# Notebook: two helices of a minibinder against a helical epimerase target

## The target and its site

The target was a chain annotated as a nucleoside-diphosphate sugar epimerase, possibly one domain of the full protein. Enzymes of this class change the stereochemistry of sugars attached to nucleotides.

Target sequence: MSQPNVPNITLQVSINRDDVINLLLASIAMEEISLAHIINAEGEKIQYAIETMPGPEATLDQLLDVNDSVQDMLAMVIKRELLLENKLKQAIDFITGSN

The site was built from target helices. Much of it was greasy, with Ile21, Leu25, Ile28, Ile39, Val77, Leu88, Ile92 and Ile95 among the exposed side chains. Acidic residues, Glu32, Glu81 and Glu85, ran through the same surface.

The binder was a 79-residue minibinder, and its helices 1 and 3 made the contacts.

Starting binder sequence: DSLKSILRFIADLKARILRKFADVVRKASGDDDDEDIEEVVEEYVEIMRSAADDGDAEGIARAFSQGIAKLITLLLSRQ

The predicted pose of the binder on its target:
Amino acid sequence: MSQPNVPNITLQVSINRDDVINLLLASIAMEEISLAHIINAEGEKIQYAIETMPGPEATLDQLLDVNDSVQDMLAMVIKRELLLENKLKQAIDFITGSN
Amino acid sequence: DSLKSILRFIADLKARILRKFADVVRKASGDDDDEDIEEVVEEYVEIMRSAADDGDAEGIARAFSQGIAKLITLLLSRQ
């Protein structure tokens, strides 16, 4: 028994201007919330490490590990800023028709 | 609080991005929008800073995304 005809998969893939803008805004929002979750998780780890350090007897390695974690988180934020600026420029170029 | 200090730094970074984007929107939409655009920037920068003081990283993210969305909406209304 043959399967039914497959519908025409050359559906009119038509993405209008509002859909592109909404997809961009959703992408920005999802990226920002994902970054916030990472910041929360790393921030909690950093805070726990600081609160459980053996006071003035914390080793140099423990202090350097905390510093590295902060630097890695800030570097990630800065890299995301650069990517976001590019997305925003593309959005403006699309909206205004400029290139 | 170490986390709150980190979040304040992040909120200030995002405030700078929001202001830079607002300048691009002003350019793209012409002179008429300066007060509306500045009002959006001031509102969402304040929300982000308040969220940072509360230790609320998701609040910073939502305010930033909403600020971007409002600026784009203003640009679209001027097309």

In the starting model, binder Phe9, Ile10 and Phe21 on helix 1 lay against greasy target residues, while Lys14 and Lys20 formed salt bridges with target Glu32 and Glu85. On helix 3, Glu58 hydrogen-bonded to target His37, and Ile68, Leu75 and Leu76 covered the region around Leu88 and Ile95. Every structure and every outcome below was computed by a structure prediction model, and none has been tested in the laboratory.

Each step changed the working design, meaning the best design up to that point. An edit was carried forward only if its step replaced the working design.

## Leu25 and the Leu88, Ile92 and Ile95 patch

Step 1 was Ala69→Val. Ala69 sits on helix 3 of the binder, where its small side chain rested against target Leu25. The edit was disfavored by the calculation, and the working design stayed as it was. The model gave no reliable placement for Val69, so the contacts did not explain the result.

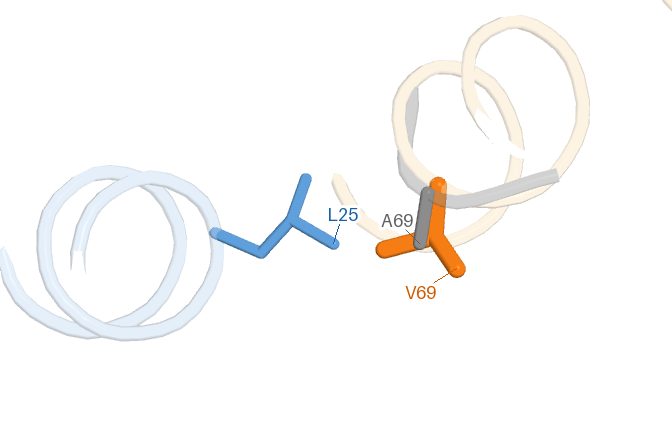
Ala69→Val beside target Leu25, with the old side chain in gray, the new one in orange and the target residue in blue. Only one of the repeated predictions is pictured each time, with dashes for its possible hydrogen bonds; the discussion ignores those that don't recur across predictions.

Step 2 combined Phe21→Leu/Leu75→Asp. Phe21, on helix 1, covered target Leu88 and Ile92; Leu75, on helix 3, covered target Ile95. The predicted effect of the pair was negative, and neither edit was kept. No trustworthy pose came with it. Placing a charged aspartate against greasy Ile95 is a likely cost, but the smaller side chain at position 21 may have contributed too, and the step could not separate them.

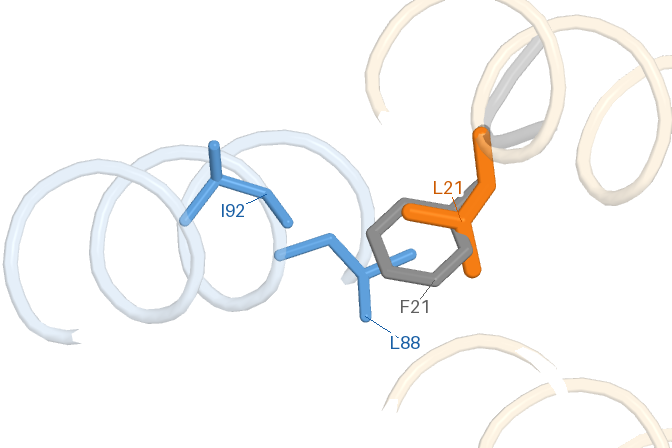
Phe21→Leu laid onto the pose of the earlier design, with target residues Leu88 and Ile92.

## From Ile39 to Gly43

Step 3 was Ile10→Met. Ile10 is on helix 1, and it nestled between target Ile39 and Val77. The modelled interaction got weaker, so isoleucine stayed. The variant's pose was too uncertain to read. Both side chains are greasy, so lost polarity or charge cannot be the reason; the difference in shape may matter, though the contacts did not show it.

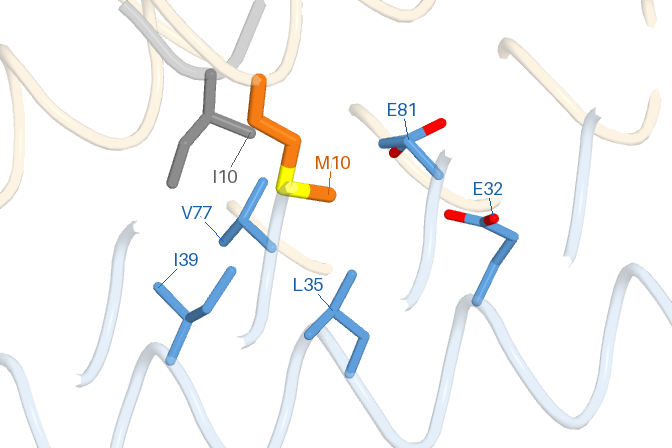
Ile10→Met with target residues Glu32, Leu35, Ile39, Val77 and Glu81.

Step 4 combined Ala57→Val/Phe64→Asn, both on helix 3. Ala57 touched target Ala36, and Phe64 lay over target Glu32 and Leu84. The calculation disfavored the pair, and the working design was unchanged. Again the new side chains could not be placed with confidence. Asparagine is polar and lacks the greasy ring that had met Leu84, which may have hurt, but the valine came with it and the blame stays shared.

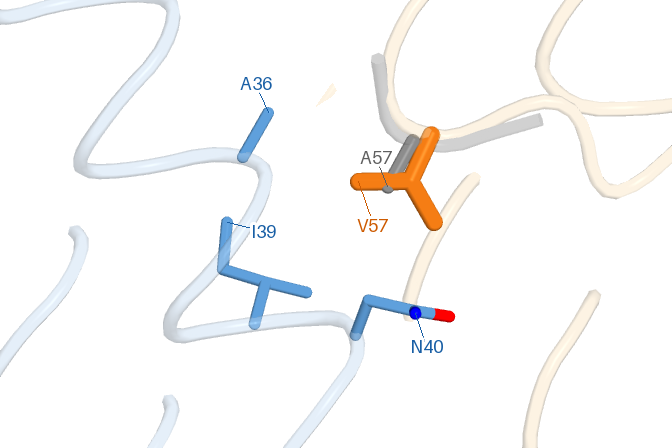
Ala57→Val with target residues Ala36, Ile39 and Asn40.

Step 5 was Leu3→Phe, near the start of helix 1. Leu3 had only grazed target Gly43 and Gln47. This edit was favored by the calculation, and Phe3 entered the working design. The new ring lay against target Ile39 and Gly43, and Ile10 gained a contact with target Leu74. The larger aromatic side chain probably reached greasy surface that leucine had left open.

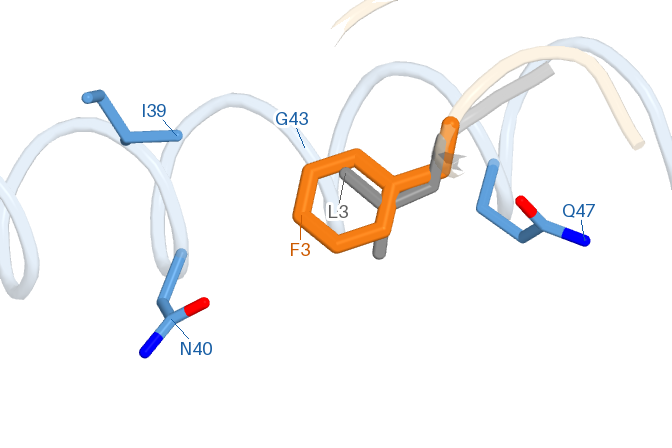
Leu3→Phe with target residues Ile39, Asn40, Gly43 and Gln47.

## Helix 3 between Ile95 and His37

Step 6 combined Ala22→Gly/Ile72→Phe. Ala22, on helix 1, had no steady contact with the target, while Ile72, on helix 3, lightly brushed target Ile21, Leu25 and Ile95. The calculation saw essentially no difference, and the working design was retained. Phe72 spread over target Ile21, Leu24, Leu25, Leu88, Ala91 and Ile95, while Gly22 still met nothing. Elsewhere, Ile10 lost Leu74 and Phe21 lost Leu88, which may have offset what the bigger ring gained.

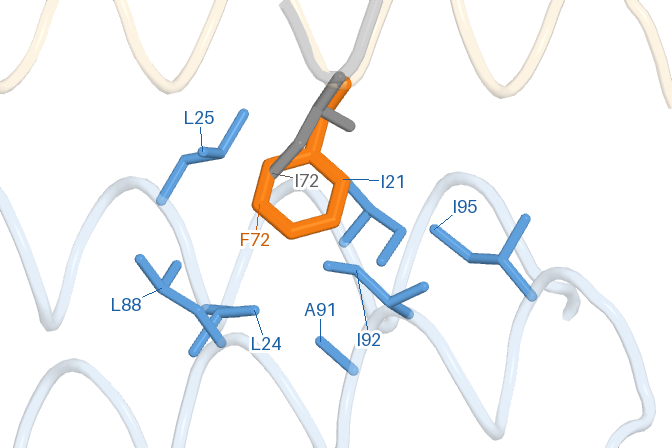
Ile72→Phe with target residues Ile21, Leu24, Leu25, Leu88, Ala91, Ile92 and Ile95.

Step 7 was Ala57→Phe, a single edit at the helix 3 position that touched target Ala36. The predicted effect was strongly negative, and alanine remained. No dependable pose was available for Phe57. The simplest inference is size: a large ring probably had no room where the helix ran close to Ala36.

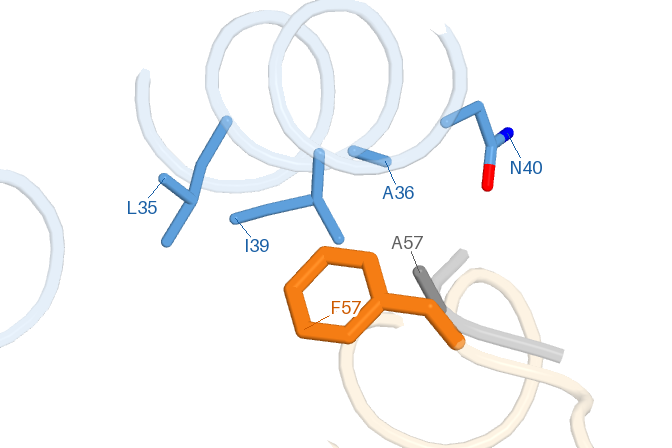
Ala57→Phe with target residues Leu35, Ala36, Ile39 and Asn40.

Step 8 combined Glu58→Tyr/Leu75→Ser on helix 3. Glu58 both hydrogen-bonded to target His37 and lay against it; Leu75 covered target Ile95. The modelled interaction got weaker, and both original residues were kept. The model did not settle on a clear arrangement. Serine is small and polar, a poor match for Ile95, but tyrosine also replaced the acidic partner of His37, so the loss belongs to the pair.

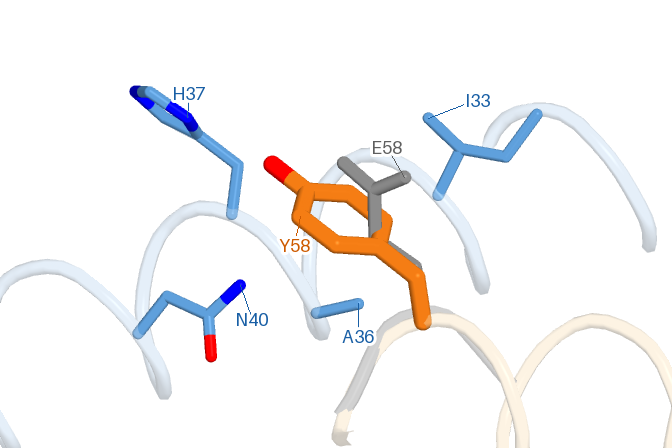
Glu58→Tyr with target residues Ile33, Ala36, His37 and Asn40.

## The acidic stretch around Glu32 and Glu81

Step 9 was Ile17→Thr, midway along helix 1. Ile17 had lain against target Glu81 and Glu85, a greasy side chain facing acidic ones. The calculation favored the edit by a large margin, and Thr17 joined the working design. Thr17 hydrogen-bonded to target Glu81 and kept touching it, although Phe9 lost its contact with Ile78. A polar hydroxyl probably suits an acidic neighbor better than a purely greasy side chain does.

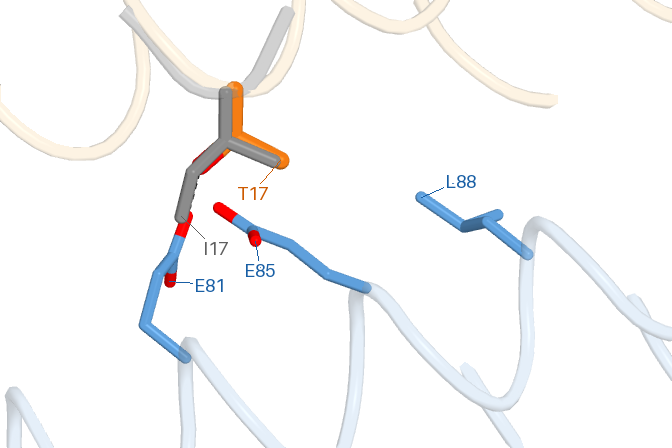
Ile17→Thr with target residues Glu81, Glu85 and Leu88.

Step 10 combined Lys14→Leu/Ile72→Trp. Lys14, on helix 1, formed salt bridges with target Glu32 and Glu81; Ile72, on helix 3, skimmed Ile21, Leu25 and Ile95. The pair was heavily disfavored, and neither edit survived. Neither new side chain was placed reliably. Leucine has no charge to answer the two glutamates, which is a plausible cause, though the bulky tryptophan cannot be cleared.

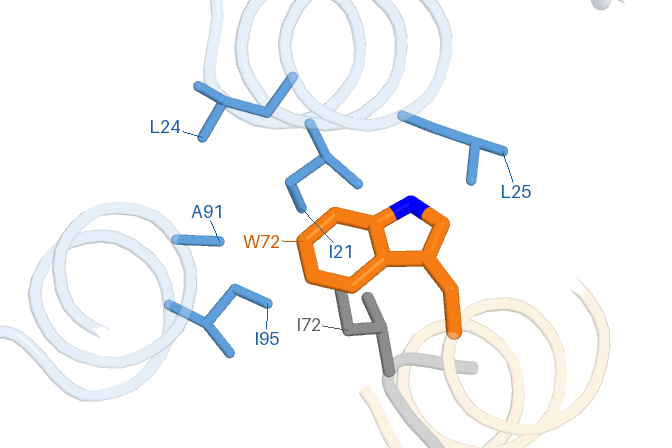
Ile72→Trp with target residues Ile21, Leu24, Leu25, Ala91 and Ile95.

Step 11 combined Val24→Gln/Ser65→Val. Val24, on helix 1, touched target Ile92, and Ser65, on helix 3, touched target Ala29. The predicted effect was positive, and both edits were carried forward. Gln24 kept Ile92, while Val65 met Ile28, Ala29 and Glu32. Ile72 gained Leu25, and Ala61 lost Ile33. The greasier side chain at 65 may have helped by covering Ile28, but the pair was not tested apart.

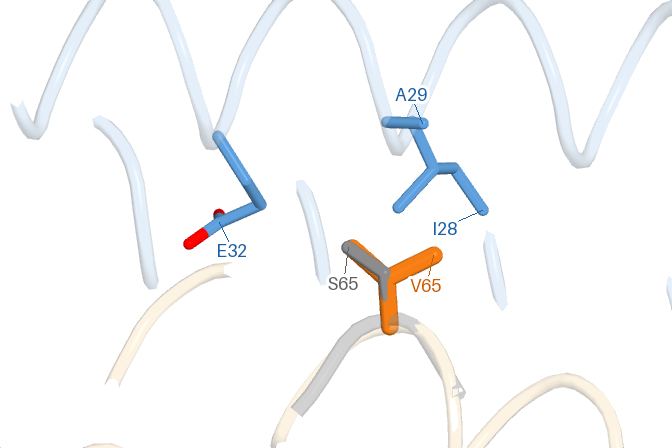
Ser65→Val with target residues Ile28, Ala29 and Glu32.

## Leu25, Ile78 and the Ile21 end

Step 12 combined Arg62→Tyr/Ala69→Phe on helix 3. Arg62 had only slight contact with target Ile33, and Ala69 lay against target Leu25. The outcome was level with the working design, which was therefore kept. Phe69 still met Leu25, Tyr62 had no lasting contact, and Ala57 lost Ala36. Phenylalanine is larger than the valine of step 1, so size alone does not explain why that edit scored poorly.

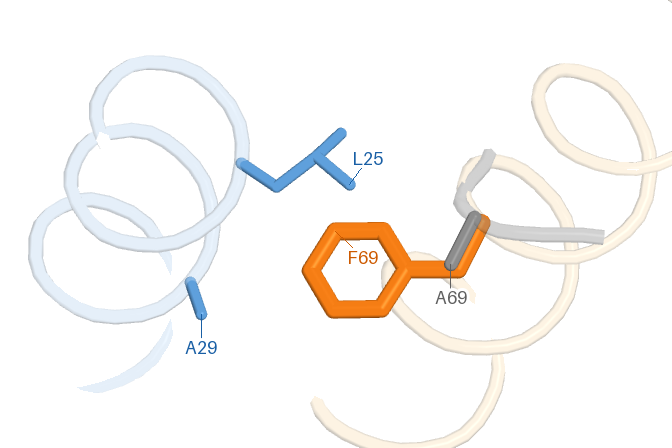
Ala69→Phe with target residues Leu25 and Ala29.

Step 13 was Leu13→Phe, on helix 1, where Leu13 touched target Ile78 and Glu81. The calculation had no clear preference, and leucine stayed. Phe13 touched the same target residues, and Phe64 gained Glu81. Both side chains are greasy, which may be why the exchange mattered so little.

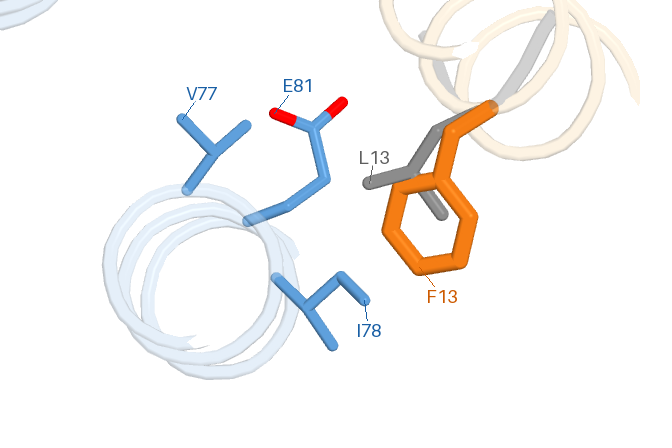
Leu13→Phe with target residues Val77, Ile78 and Glu81.

Step 14 was Leu76→Glu, toward the end of helix 3, where Leu76 covered target Ile21 and Ile95. The predicted effect was close to nil, and the working design did not change. Glu76 kept Ile95 but lost Ile21 and came near target Asp18, which carries the same negative charge. Leu75 gained Ile92 and Gln79 gained Thr96; these contacts may have balanced the cost.

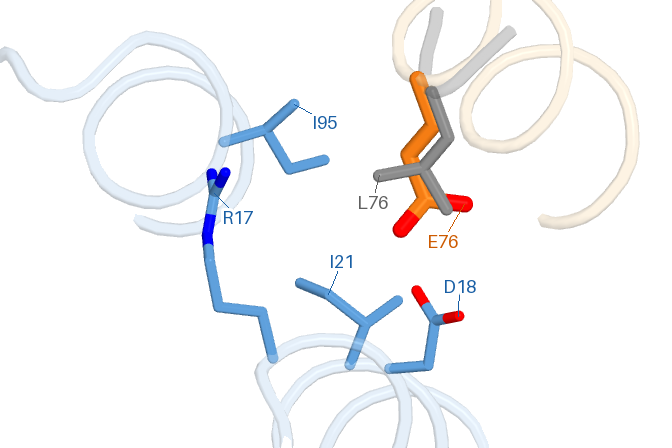
Leu76→Glu with target residues Arg17, Asp18, Ile21 and Ile95.

## The ends of helix 1 and the helix 3 face

Step 15 combined Ser2→Asn/Gln24→Arg, both on helix 1. Ser2 just reached target Ile50, and Gln24 lay against target Ile92. The result was a tie, and the working design remained. Asn2 made the same faint contact with Ile50. Arg24 kept Ile92 and added Lys89, but both of those long side chains are positively charged, so the extra contact may have brought little.

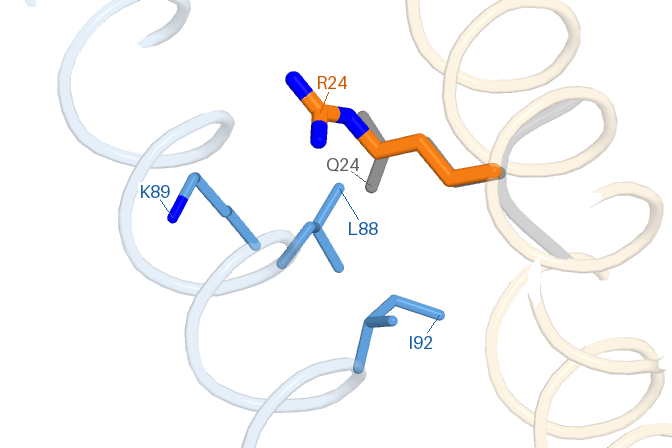
Gln24→Arg with target residues Leu88, Lys89 and Ile92.

Step 16 combined Ala28→Leu/Ala57→Leu. Ala28, at the far end of helix 1, skimmed target Ile92 and Thr96; Ala57 touched Ala36. The calculation disfavored the pair strongly, and both alanines stayed. Yet the new residues made fuller contact: Leu28 with Ile92 and Thr96, Leu57 with Ala36, Ile39 and Asn40. Lys14 also gained Glu81, and Glu58 and Arg62 gained Ile33. Against that, Ile6 lost Val70, Ile10 lost Leu74 and Thr17 lost its packing on Glu81. The added bulk may have disturbed the fit of helix 1, though the pair hides which leucine mattered.

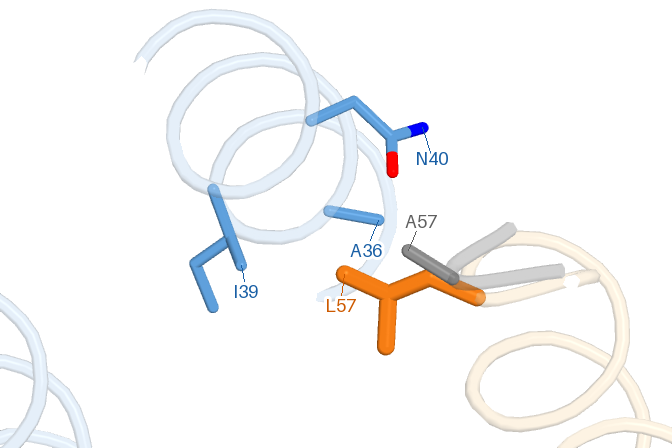
Ala57→Leu with target residues Ala36, Ile39 and Asn40.

Step 17 combined Ser2→Leu/Phe64→Leu. Ser2 barely met target Ile50, and Phe64 covered target Glu32 and Leu84. The modelled interaction got stronger, and both edits entered the working design. Leu2 now lay firmly against Ile50. Leu64 kept Glu32 but gave up Leu84, which Thr17 took up as its own packing moved off Glu81; Lys14 packed on Glu81 as well. A greasy side chain probably suits Ile50 better than serine, but the share owed to each edit is unknown.

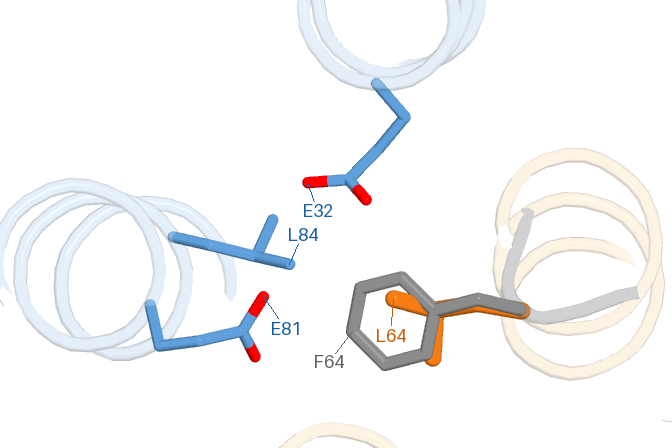
Phe64→Leu with target residues Glu32, Glu81 and Leu84.

## The finished design

The working design after step 17 was the best of the run, and its predicted gain over the starting design was large. It carried Ser2→Leu/Leu3→Phe/Ile17→Thr/Val24→Gln/Phe64→Leu/Ser65→Val.

Final binder sequence: DLFKSILRFIADLKARTLRKFADQVRKASGDDDDEDIEEVVEEYVEIMRSAADDGDAEGIARALVQGIAKLITLLLSRQ

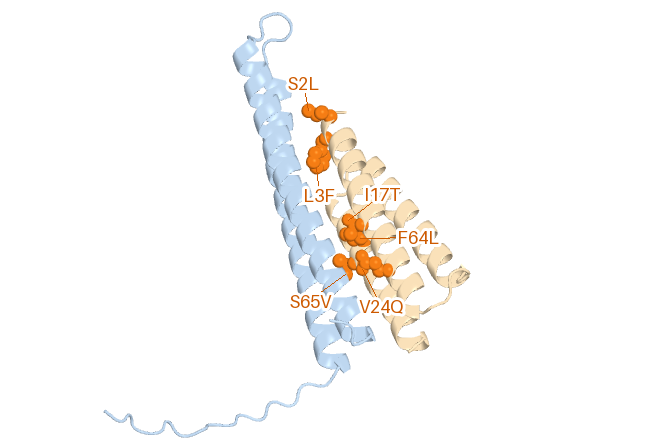
The whole final complex, with the target in pale blue, the binder in pale orange and the side chains that differ from the start as orange spheres.

## What this target wants from a binder

The predictions favor a helix 1 that is greasy at its start and polar where it passes the target's glutamates. Phenylalanine at position 3, against Ile39 and Gly43, was supported by a step of its own. Leucine at 2, against Ile50, was favored only together with Phe64→Leu. Isoleucine at 10 was preferred to methionine, while position 13 accepted leucine or phenylalanine equally.

The clearest lesson concerned Glu81. Threonine at 17 was strongly favored over isoleucine in a single edit, which supports a polar side chain there. Lysine at 14 modelled well between Glu32 and Glu81, and the step that removed its charge fared badly, though Ile72→Trp was part of it. Lys20 kept its salt bridge with Glu85 and was never varied.

On helix 3, position 57 calls for alanine. Phenylalanine alone was strongly disfavored, and valine and leucine each appeared in losing pairs, so bulk beside Ala36 is best avoided. Glutamate at 58 suits His37, and leucine at 75 suits Ile95; the steps that replaced them did worse, but always with a second edit. Valine at 65 is favored with similar caution, since it arrived with Val24→Gln.

Some positions were forgiving. Glutamate at 76 made no clear difference despite the nearby Asp18, and larger rings at 69 and 72 brought no net gain in their pairs. More contact was not always better: the leucines at 28 and 57 touched more of the target and still fared far worse. The predictions therefore favor matching greasy to greasy and polar or positive to the glutamates, while keeping side chains small where helix 3 passes Ala36.